# Mutating a minibinder against an IPExxxVDY family protein

The target was an IPExxxVDY family protein from Bacteroidota.

Target sequence: MKKKNQKLYYQPEPDFHLIGIASHENDYRLSWALNKKLLVNFIRSENLEIKDLKKNSVSFFSVFSTDDEQEDIRLILISNRCDNGFLIEELKNIDYFLRIPGFFDDRVLKELQKKIKELNSVIAVMLIEPQKLASWQKLVF

Starting binder sequence: SSSEEKKAAKIIDLVENDIEAALEVIKEMKESEDIDEDMLFMGYQELKVVKKKGKGDEELVDEAIEIAEEIKEKI

Structure prediction before any mutation:
């Protein structure tokens, strides 16, 4: 019986962890609180631009990233809200996403959730499985 | 949030287009009894963006960052 050498057809899957943050704070205030609490340095990056060709409209979502020299260790804070819409529409109760490199282990993720939850300005923190989101690719940029 | 954020967002335009005016606003903020925290946080972030991009007068940008950091320490 011939043993088949299978090429693995790799389908793109998210290689990041995702924390959802519910907070009434604006992005500048939240990023400052996270910098202090997590001892990191979020700096405003270019907005995420999402084009809706059917409506001929463009939506902008704020983005902050840590100033790490290596891109693969950066944390990314992404607004889920714009003027009149959401980036991830199935998660309207989430105000911000924190995108975390996939090599961070569960202990680090739990510590991050605990520290973020301790902020007075944070209502809720939840770990989100990005592969369960219909449009998780919007969070890869 | 909308009205207060719009007033504070003026500092972003100053940092991008008139660093001398931005520096003056931050210096005045340092002496103020009531610090507009939204303006401080927005200005600080834009100063770091401009510095990272290497835009504008680096000496004035650095001075503005130092003053903004001093204000942050006391709030």
């Amino acid at each position: 019986m011939k043993k088949k050498n299978q090429k693995l057809y790799y389908q793109p899957e998210p290689d990041f962890h995702l924390i959802g943050i519910a907070s009434h704070e604006n992005d500048y205030r939240l990023s400052w609180a996270l910098n202090k609490k997590l001892l990191v340095n979020f700096i405003r990056s270019e907005n995420l631009e999402i084009k809706d060709l059917k409506k001929n409209s463009v939506s902008f979502f704020s983005v902050f990233s840590t100033d790490d020299e290596q891109e693969d260790i950066r944390l990314i804070l992404i607004s889920n809200r714009c003027d009149n819409g959401f980036l991830i529409e199935e998660l309207k109760n989430i105000d911000y996403f924190l995108r975390i490199p996939g090599f961070f282990d569960d202990r680090v993720l739990k510590e991050l959730q605990k520290k973020i939850k301790e902020l007075n300005s944070v209502i809720a923190v939840m770990l989100i499985e990005p592969q369960k989101l219909a449009s998780w690719q919007k969070l890869v940029f | 949030s909308s009205s207060e954020e719009k007033k504070a967002a003026k500092i972003i335009d100053l940092v991008e287009n008139d660093i001398e005016a931005a520096l003056e606003v931050i210096k005045e903020m340092k002496e103020s009894e009531d610090i507009d925290e939204d303006m401080l946080f927005m200005g600080y972030q834009e100063l770091k963006v401009v510095k990272k991009k290497g835009k504008g007068d680096e000496e004035l940008v650095d001075e503005a960052i130092e003053i903004a950091e001093e204000i942050k320490e006391k709030i």

All structures and binding outcomes here came from computed models of the binder with its target, and none was measured.

## Round 1: F41->M/E46->V

The double mutant F41->M/E46->V was a poorer predicted binder than the starting design. The binder's F41, on helix 3, had rested against target Y28, R29 and W32, while its E46 only grazed target R44. The mutant could not be placed reliably on the target. Methionine lacks a flat ring to lay against aromatic neighbors, and valine removes a negative charge near an arginine, so either change could have been responsible.

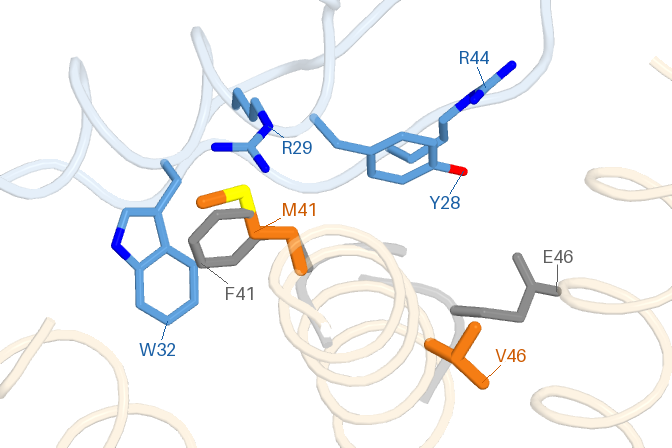
F41->M/E46->V near target Y28, R29, W32 and R44, with old side chains in gray, new ones in orange and target residues in blue. In every panel, a dashed line is a polar contact in that particular model; some don't hold up in repeat predictions, and the text doesn't count them.

## Round 2: Q45->M

With Q45->M, the design was predicted to bind worse. The binder's Q45, also on helix 3, had touched target Y28 and F64 and hydrogen-bonded to the target backbone at F42 and R44. Methionine is similar in length but has no amide, so it probably gave up those bonds without adding enough packing. Its own contacts were uncertain, and the starting design remained the parent sequence.

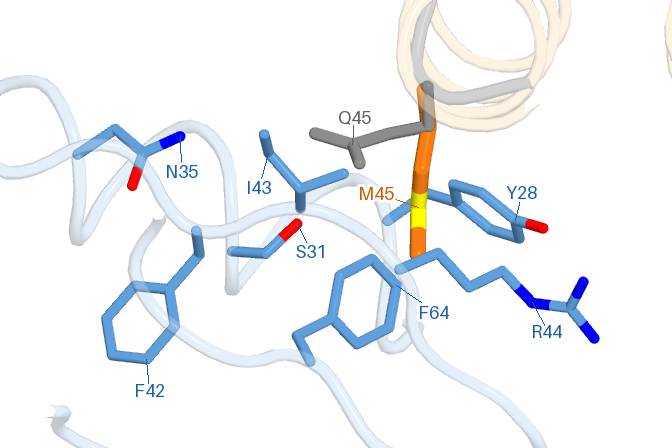
Q45->M laid onto the parent's pose, among target Y28, S31, N35, F42, I43, R44 and F64.

## Round 3: I19->P/Q45->F

The modelled interface improved with I19->P/Q45->F, and this became the parent sequence. Binder position 19, in helix 2, had no persistent target contact before or after. F45 gave up glutamine's backbone hydrogen bonds but nestled against target Y28, S31, W32 and F64, a largely aromatic patch well suited to a phenyl ring.

Elsewhere, the binder's K52 came to lie against target I43 and D67, while its E5 lost a hydrogen bond to target N26 and ended up near the like-charged D83. F45 looked the likelier source of the gain, although the two mutations were never separated.

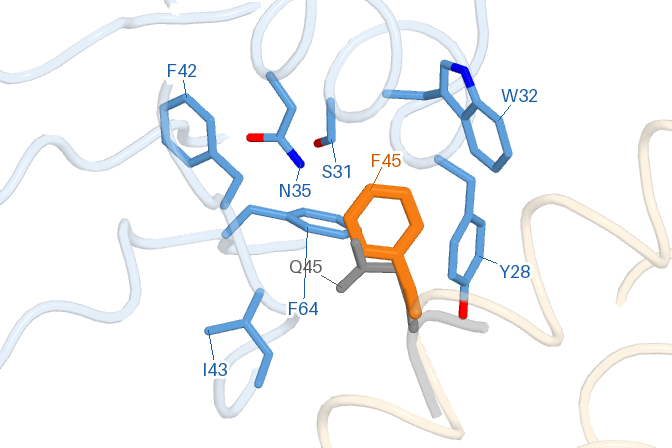
Q45->F with target Y28, S31, W32, N35, F42, I43 and F64.

## Round 4: M42->R/K52->R

M42->R/K52->R made a much poorer predicted binder, and neither mutation was kept. On binder helix 3, M42 had leaned on target Y28, and K52 had lain against target I43 while forming a salt bridge with D67. No dependable complex emerged for the mutant. Arginine put a charge into a nonpolar contact at 42 and a broader charged group at 52, and this round alone could not divide the blame.

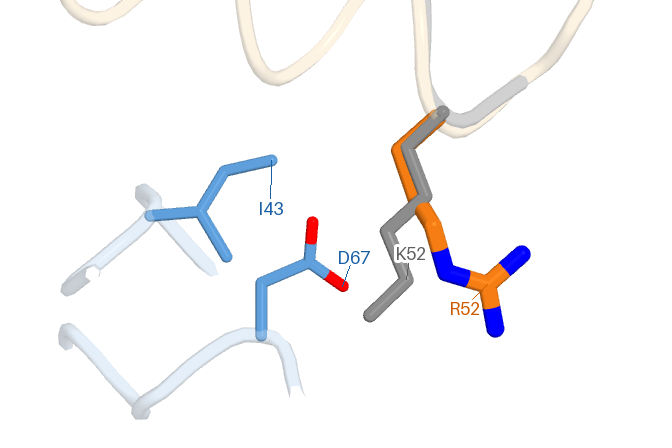
K52->R laid onto the parent's pose, beside target I43 and D67.

## Round 5: K52->E

K52->E was predicted to bind far worse than the parent sequence. It replaced the binder lysine that paired with target D67 with a residue of the same charge as that aspartate. Turning attraction into repulsion was a plausible cause, though the mutant's position on the target was too uncertain to confirm it.

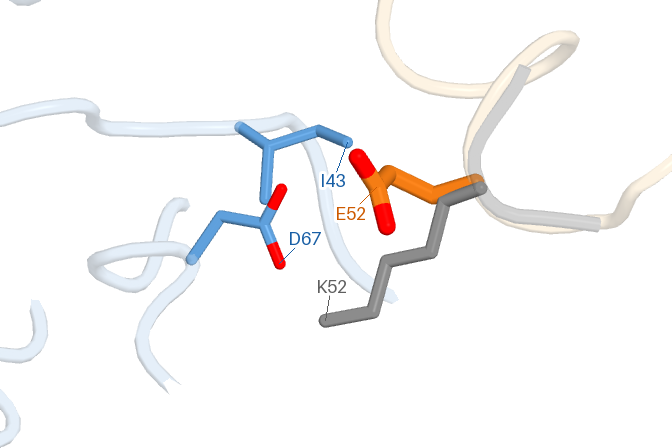
K52->E laid onto the parent's pose, with target I43 and D67.

## Round 6: K48->P

Under K48->P, the modelled interface deteriorated sharply, leaving no trustworthy binding arrangement. The binder's K48 had hydrogen-bonded to target N41 and the backbone of target F42, and had rested on I43. Proline can neither reach that far nor donate hydrogen bonds. It also disrupts helices, so it may have distorted helix 3, which carried most of the interface.

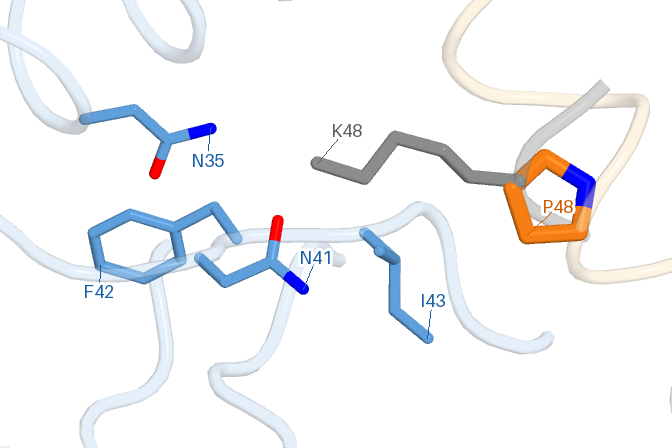
K48->P near target N35, N41, F42 and I43.

## Round 7: F41->W/K72->V

Combining F41->W/K72->V gave a poorer predicted binder. In the parent sequence, F41 lay against target R29 and W32, and K72 reached the same tryptophan from binder helix 4. The mutant's contacts could not be established. A larger ring at 41 may have crowded the site, or the short valine may have failed to replace lysine's long hydrocarbon stem against W32.

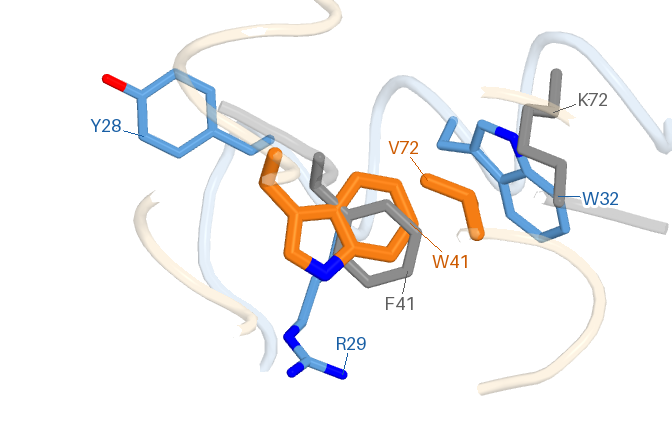
F41->W/K72->V with target Y28, R29 and W32.

## Round 8: M42->R

On its own, M42->R was predicted to bind worse, and the model did not settle on a clear placement. This suggested that the binder's contact with target Y28 was better served by an uncharged, nonpolar side chain. The setback was smaller than in round 4, which had the same parent sequence, so K52->R had probably added to the damage there despite keeping the positive charge.

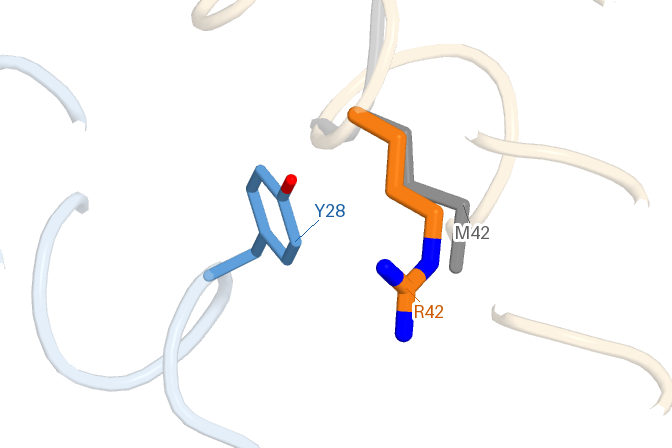
M42->R beside target Y28.

## Round 9: A8->Q

A8->Q produced a better predicted binder and was carried forward. The alanine, on binder helix 1, had made no lasting contact with the target, whereas glutamine reached far enough to hydrogen-bond to target Y28. A tyrosine offers a polar hydroxyl as well as a ring, and adding a polar partner to the packing already around it likely explained the gain.

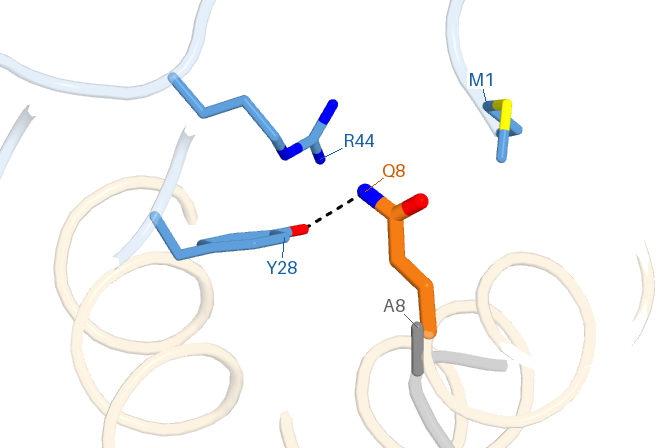
A8->Q with target M1, Y28 and R44.

## Round 10: E4->H/M42->V

E4->H/M42->V left the modelled interface about as good as before, so the parent sequence stayed in place. On binder helix 1, E4 had only brushed target N26, and H4 made no consistent contact. V42 still rested on target Y28, although the binder's D38 lost its salt bridge to target R29. Set beside the arginine result, this suggested that position 42 could accept a smaller nonpolar residue, provided the histidine was not masking a cost.

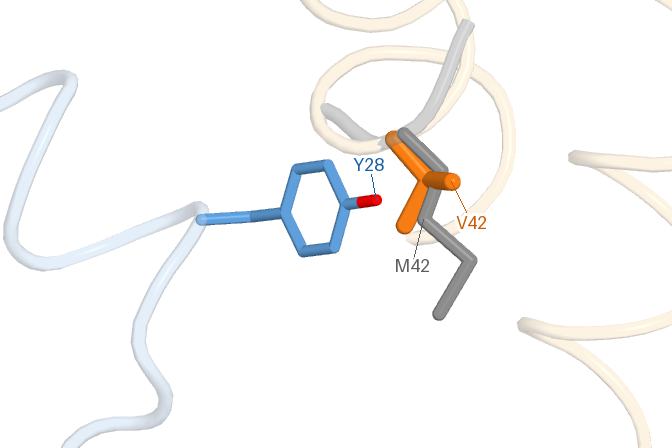
M42->V beside target Y28.

## Round 11: E5->K/E46->P

The pair E5->K/E46->P was predicted to bind much worse, with no well-defined complex. Lysine at binder position 5 might have been expected to relieve the repulsion from target D83. However, the binder's E46 by now hydrogen-bonded to target Y28 and both packed and formed a salt bridge with R44. Proline removed that acidic side chain and threatened helix 3, making it the stronger suspect, but E5->K was never tested alone.

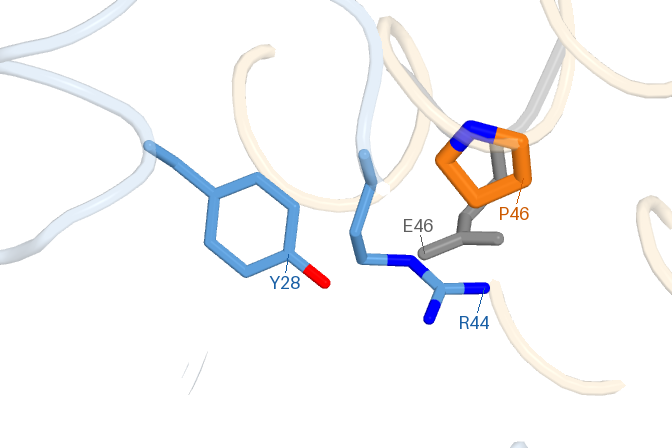
E46->P laid onto the parent's pose, near target Y28 and R44.

## Round 12: F45->M

The modelled interface deteriorated badly with F45->M. The binder's phenylalanine had filled the patch formed by target Y28, S31, W32 and F64, and methionine could not be modelled there with any certainty. Together with round 2, this implied that being hydrophobic was not enough. Methionine offered neither phenylalanine's rigid ring nor glutamine's hydrogen bonds.

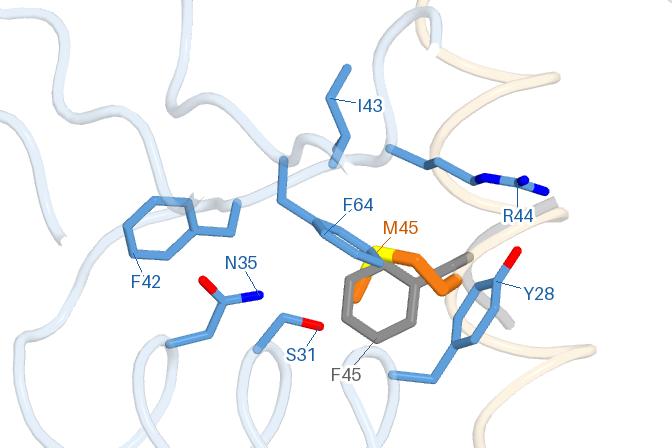
F45->M among target Y28, S31, N35, F42, I43, R44 and F64.

## Round 13: E37->P/E69->D

A far poorer predicted binder resulted from E37->P/E69->D. The binder's E37, on helix 3, had lain along target R29 and formed a salt bridge with it, while E69, on helix 4, made only glancing contact with target W32. The mutant's placement was unresolved. Losing the charge pair and restricting the backbone with proline seemed the likelier cause, though aspartate, which suits helices less well than glutamate, could have contributed.

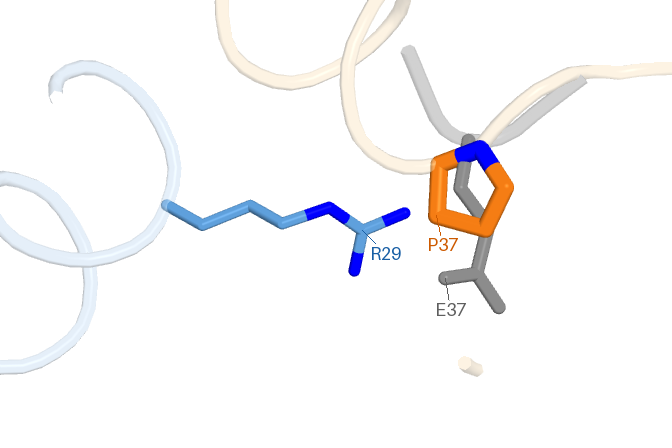
E37->P laid onto the parent's pose, next to target R29.

## Round 14: E16->D

After E16->D, the design was predicted to bind worse and was set aside. Neither residue at this position on binder helix 1 held a regular target contact, and the only change seen was a new hydrogen bond from the binder's D38 to target N26. The contacts did not explain the result.

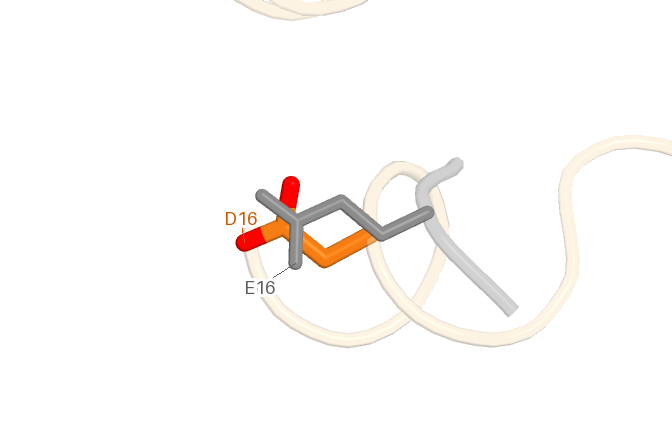
E16->D, with no target residue close enough to be drawn.

## Round 15: F45->Y

F45->Y was a much poorer predicted binder. Tyrosine adds only a hydroxyl to the binder ring that had sat against target Y28, S31, W32 and F64, yet the complex could no longer be modelled reliably. Perhaps the hydroxyl had no room or no hydrogen-bonding partner. The original glutamine was polar too, but its flexible side chain had found partners in the target backbone, which a long, rigid tyrosine might not manage.

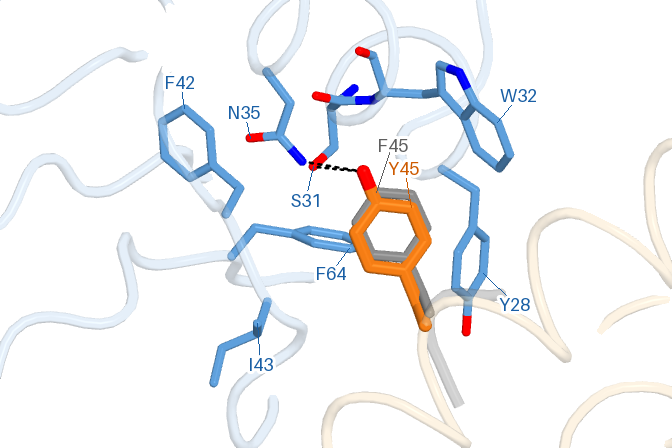
F45->Y with target Y28, S31, W32, N35, F42, I43 and F64.

## Round 16: A68->E

With A68->E, the design was predicted to bind far better, and it became the new parent sequence. A68, on binder helix 4, had just skimmed target W32, and E68 had no sustained target contact.

The new contacts appeared elsewhere. The binder's E16 formed a salt bridge with target R44, its E46 packed against target Y28, and its I75 settled on target W32. Meanwhile, binder E5 was no longer close to target D83, and binder K48 lost its hydrogen bond to the backbone of target F42. The mutation seemed to act indirectly, perhaps by changing how the helices sat on the target, but the contacts did not reveal how.

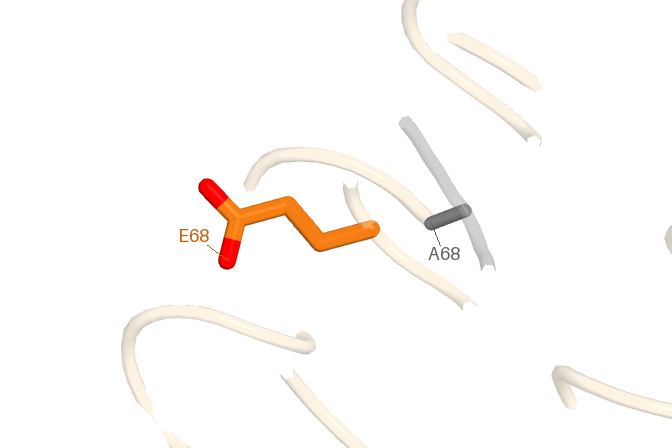
A68->E with the old binder laid onto the new pose and no target residue close enough to be drawn.

## Round 17: D38->S

The modelled interface deteriorated with D38->S. The binder's D38, on helix 3, had formed a salt bridge with target R29, whereas the small, neutral serine only came lightly against target N26 and R29. The missing charge pair was the natural explanation, although the same bridge had disappeared in round 10 without a net cost.

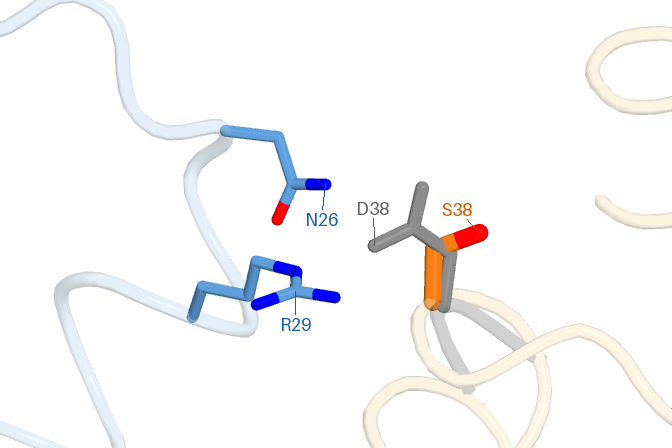
D38->S near target N26 and R29.

## Round 18: Y44->M

Y44->M gave a far poorer predicted binder. Both tyrosine and methionine at this position on binder helix 3 touched target W32. However, the binder's K72 lost its contact with W32 and its E46 stopped packing on target Y28, with only a new contact between binder I12 and target R44 in return. The tyrosine ring may have supported the surrounding interface in a way that a flexible chain could not.

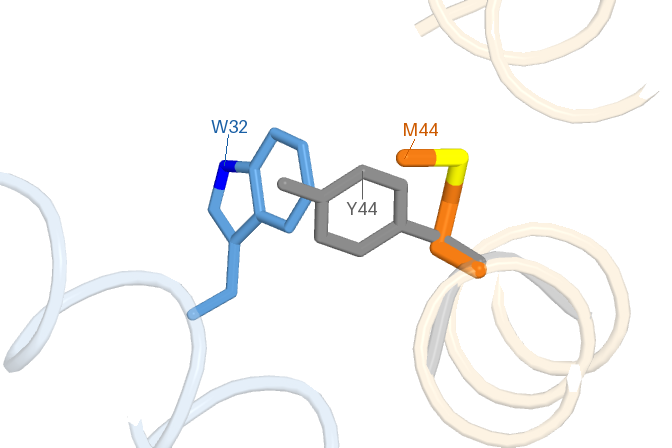
Y44->M beside target W32.

## The final design and what this target wants

The best design came from round 16. It carried A8->Q/I19->P/Q45->F/A68->E and was predicted to bind far better than the starting design, with a confidently modelled interface.

Final binder sequence: SSSEEKKQAKIIDLVENDPEAALEVIKEMKESEDIDEDMLFMGYFELKVVKKKGKGDEELVDEAIEIEEEIKEKI

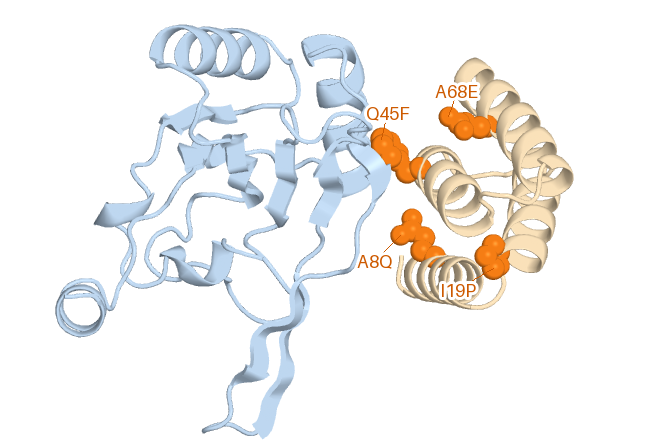
The whole final complex, with the target in pale blue, the binder in pale orange and the side chains that differ from the start as orange spheres.

The predictions favored an intact helix 3 presenting aromatic side chains to the target's Y28, W32 and F64. Phenylalanine was the best residue tried at binder position 45, and tyrosine outdid methionine at 44. Binder F41 against target R29 and W32 also seemed worth keeping, though it was only changed in double mutants. Position 42 appeared to need a nonpolar residue against target Y28, while binder K72 and I75 added packing on target W32.

Around this core, the models favored complementary charges, with binder E37 and D38 facing target R29, and binder E16 and E46 facing target R44. Binder K48 supplied a hydrogen bond to target N41 and packing on I43, and binder V49 rested on target R44. Glutamine at 8, lysine at 52 and glutamate at 68 were also favored, although none was among the final model's steady contacts.

The changes the predictions advised against were methionine or tyrosine at binder position 45, methionine at 44, arginine at 42, glutamate at 52, serine at 38 and aspartate at 16. Every variant with a proline in helix 3 was also predicted to bind far worse.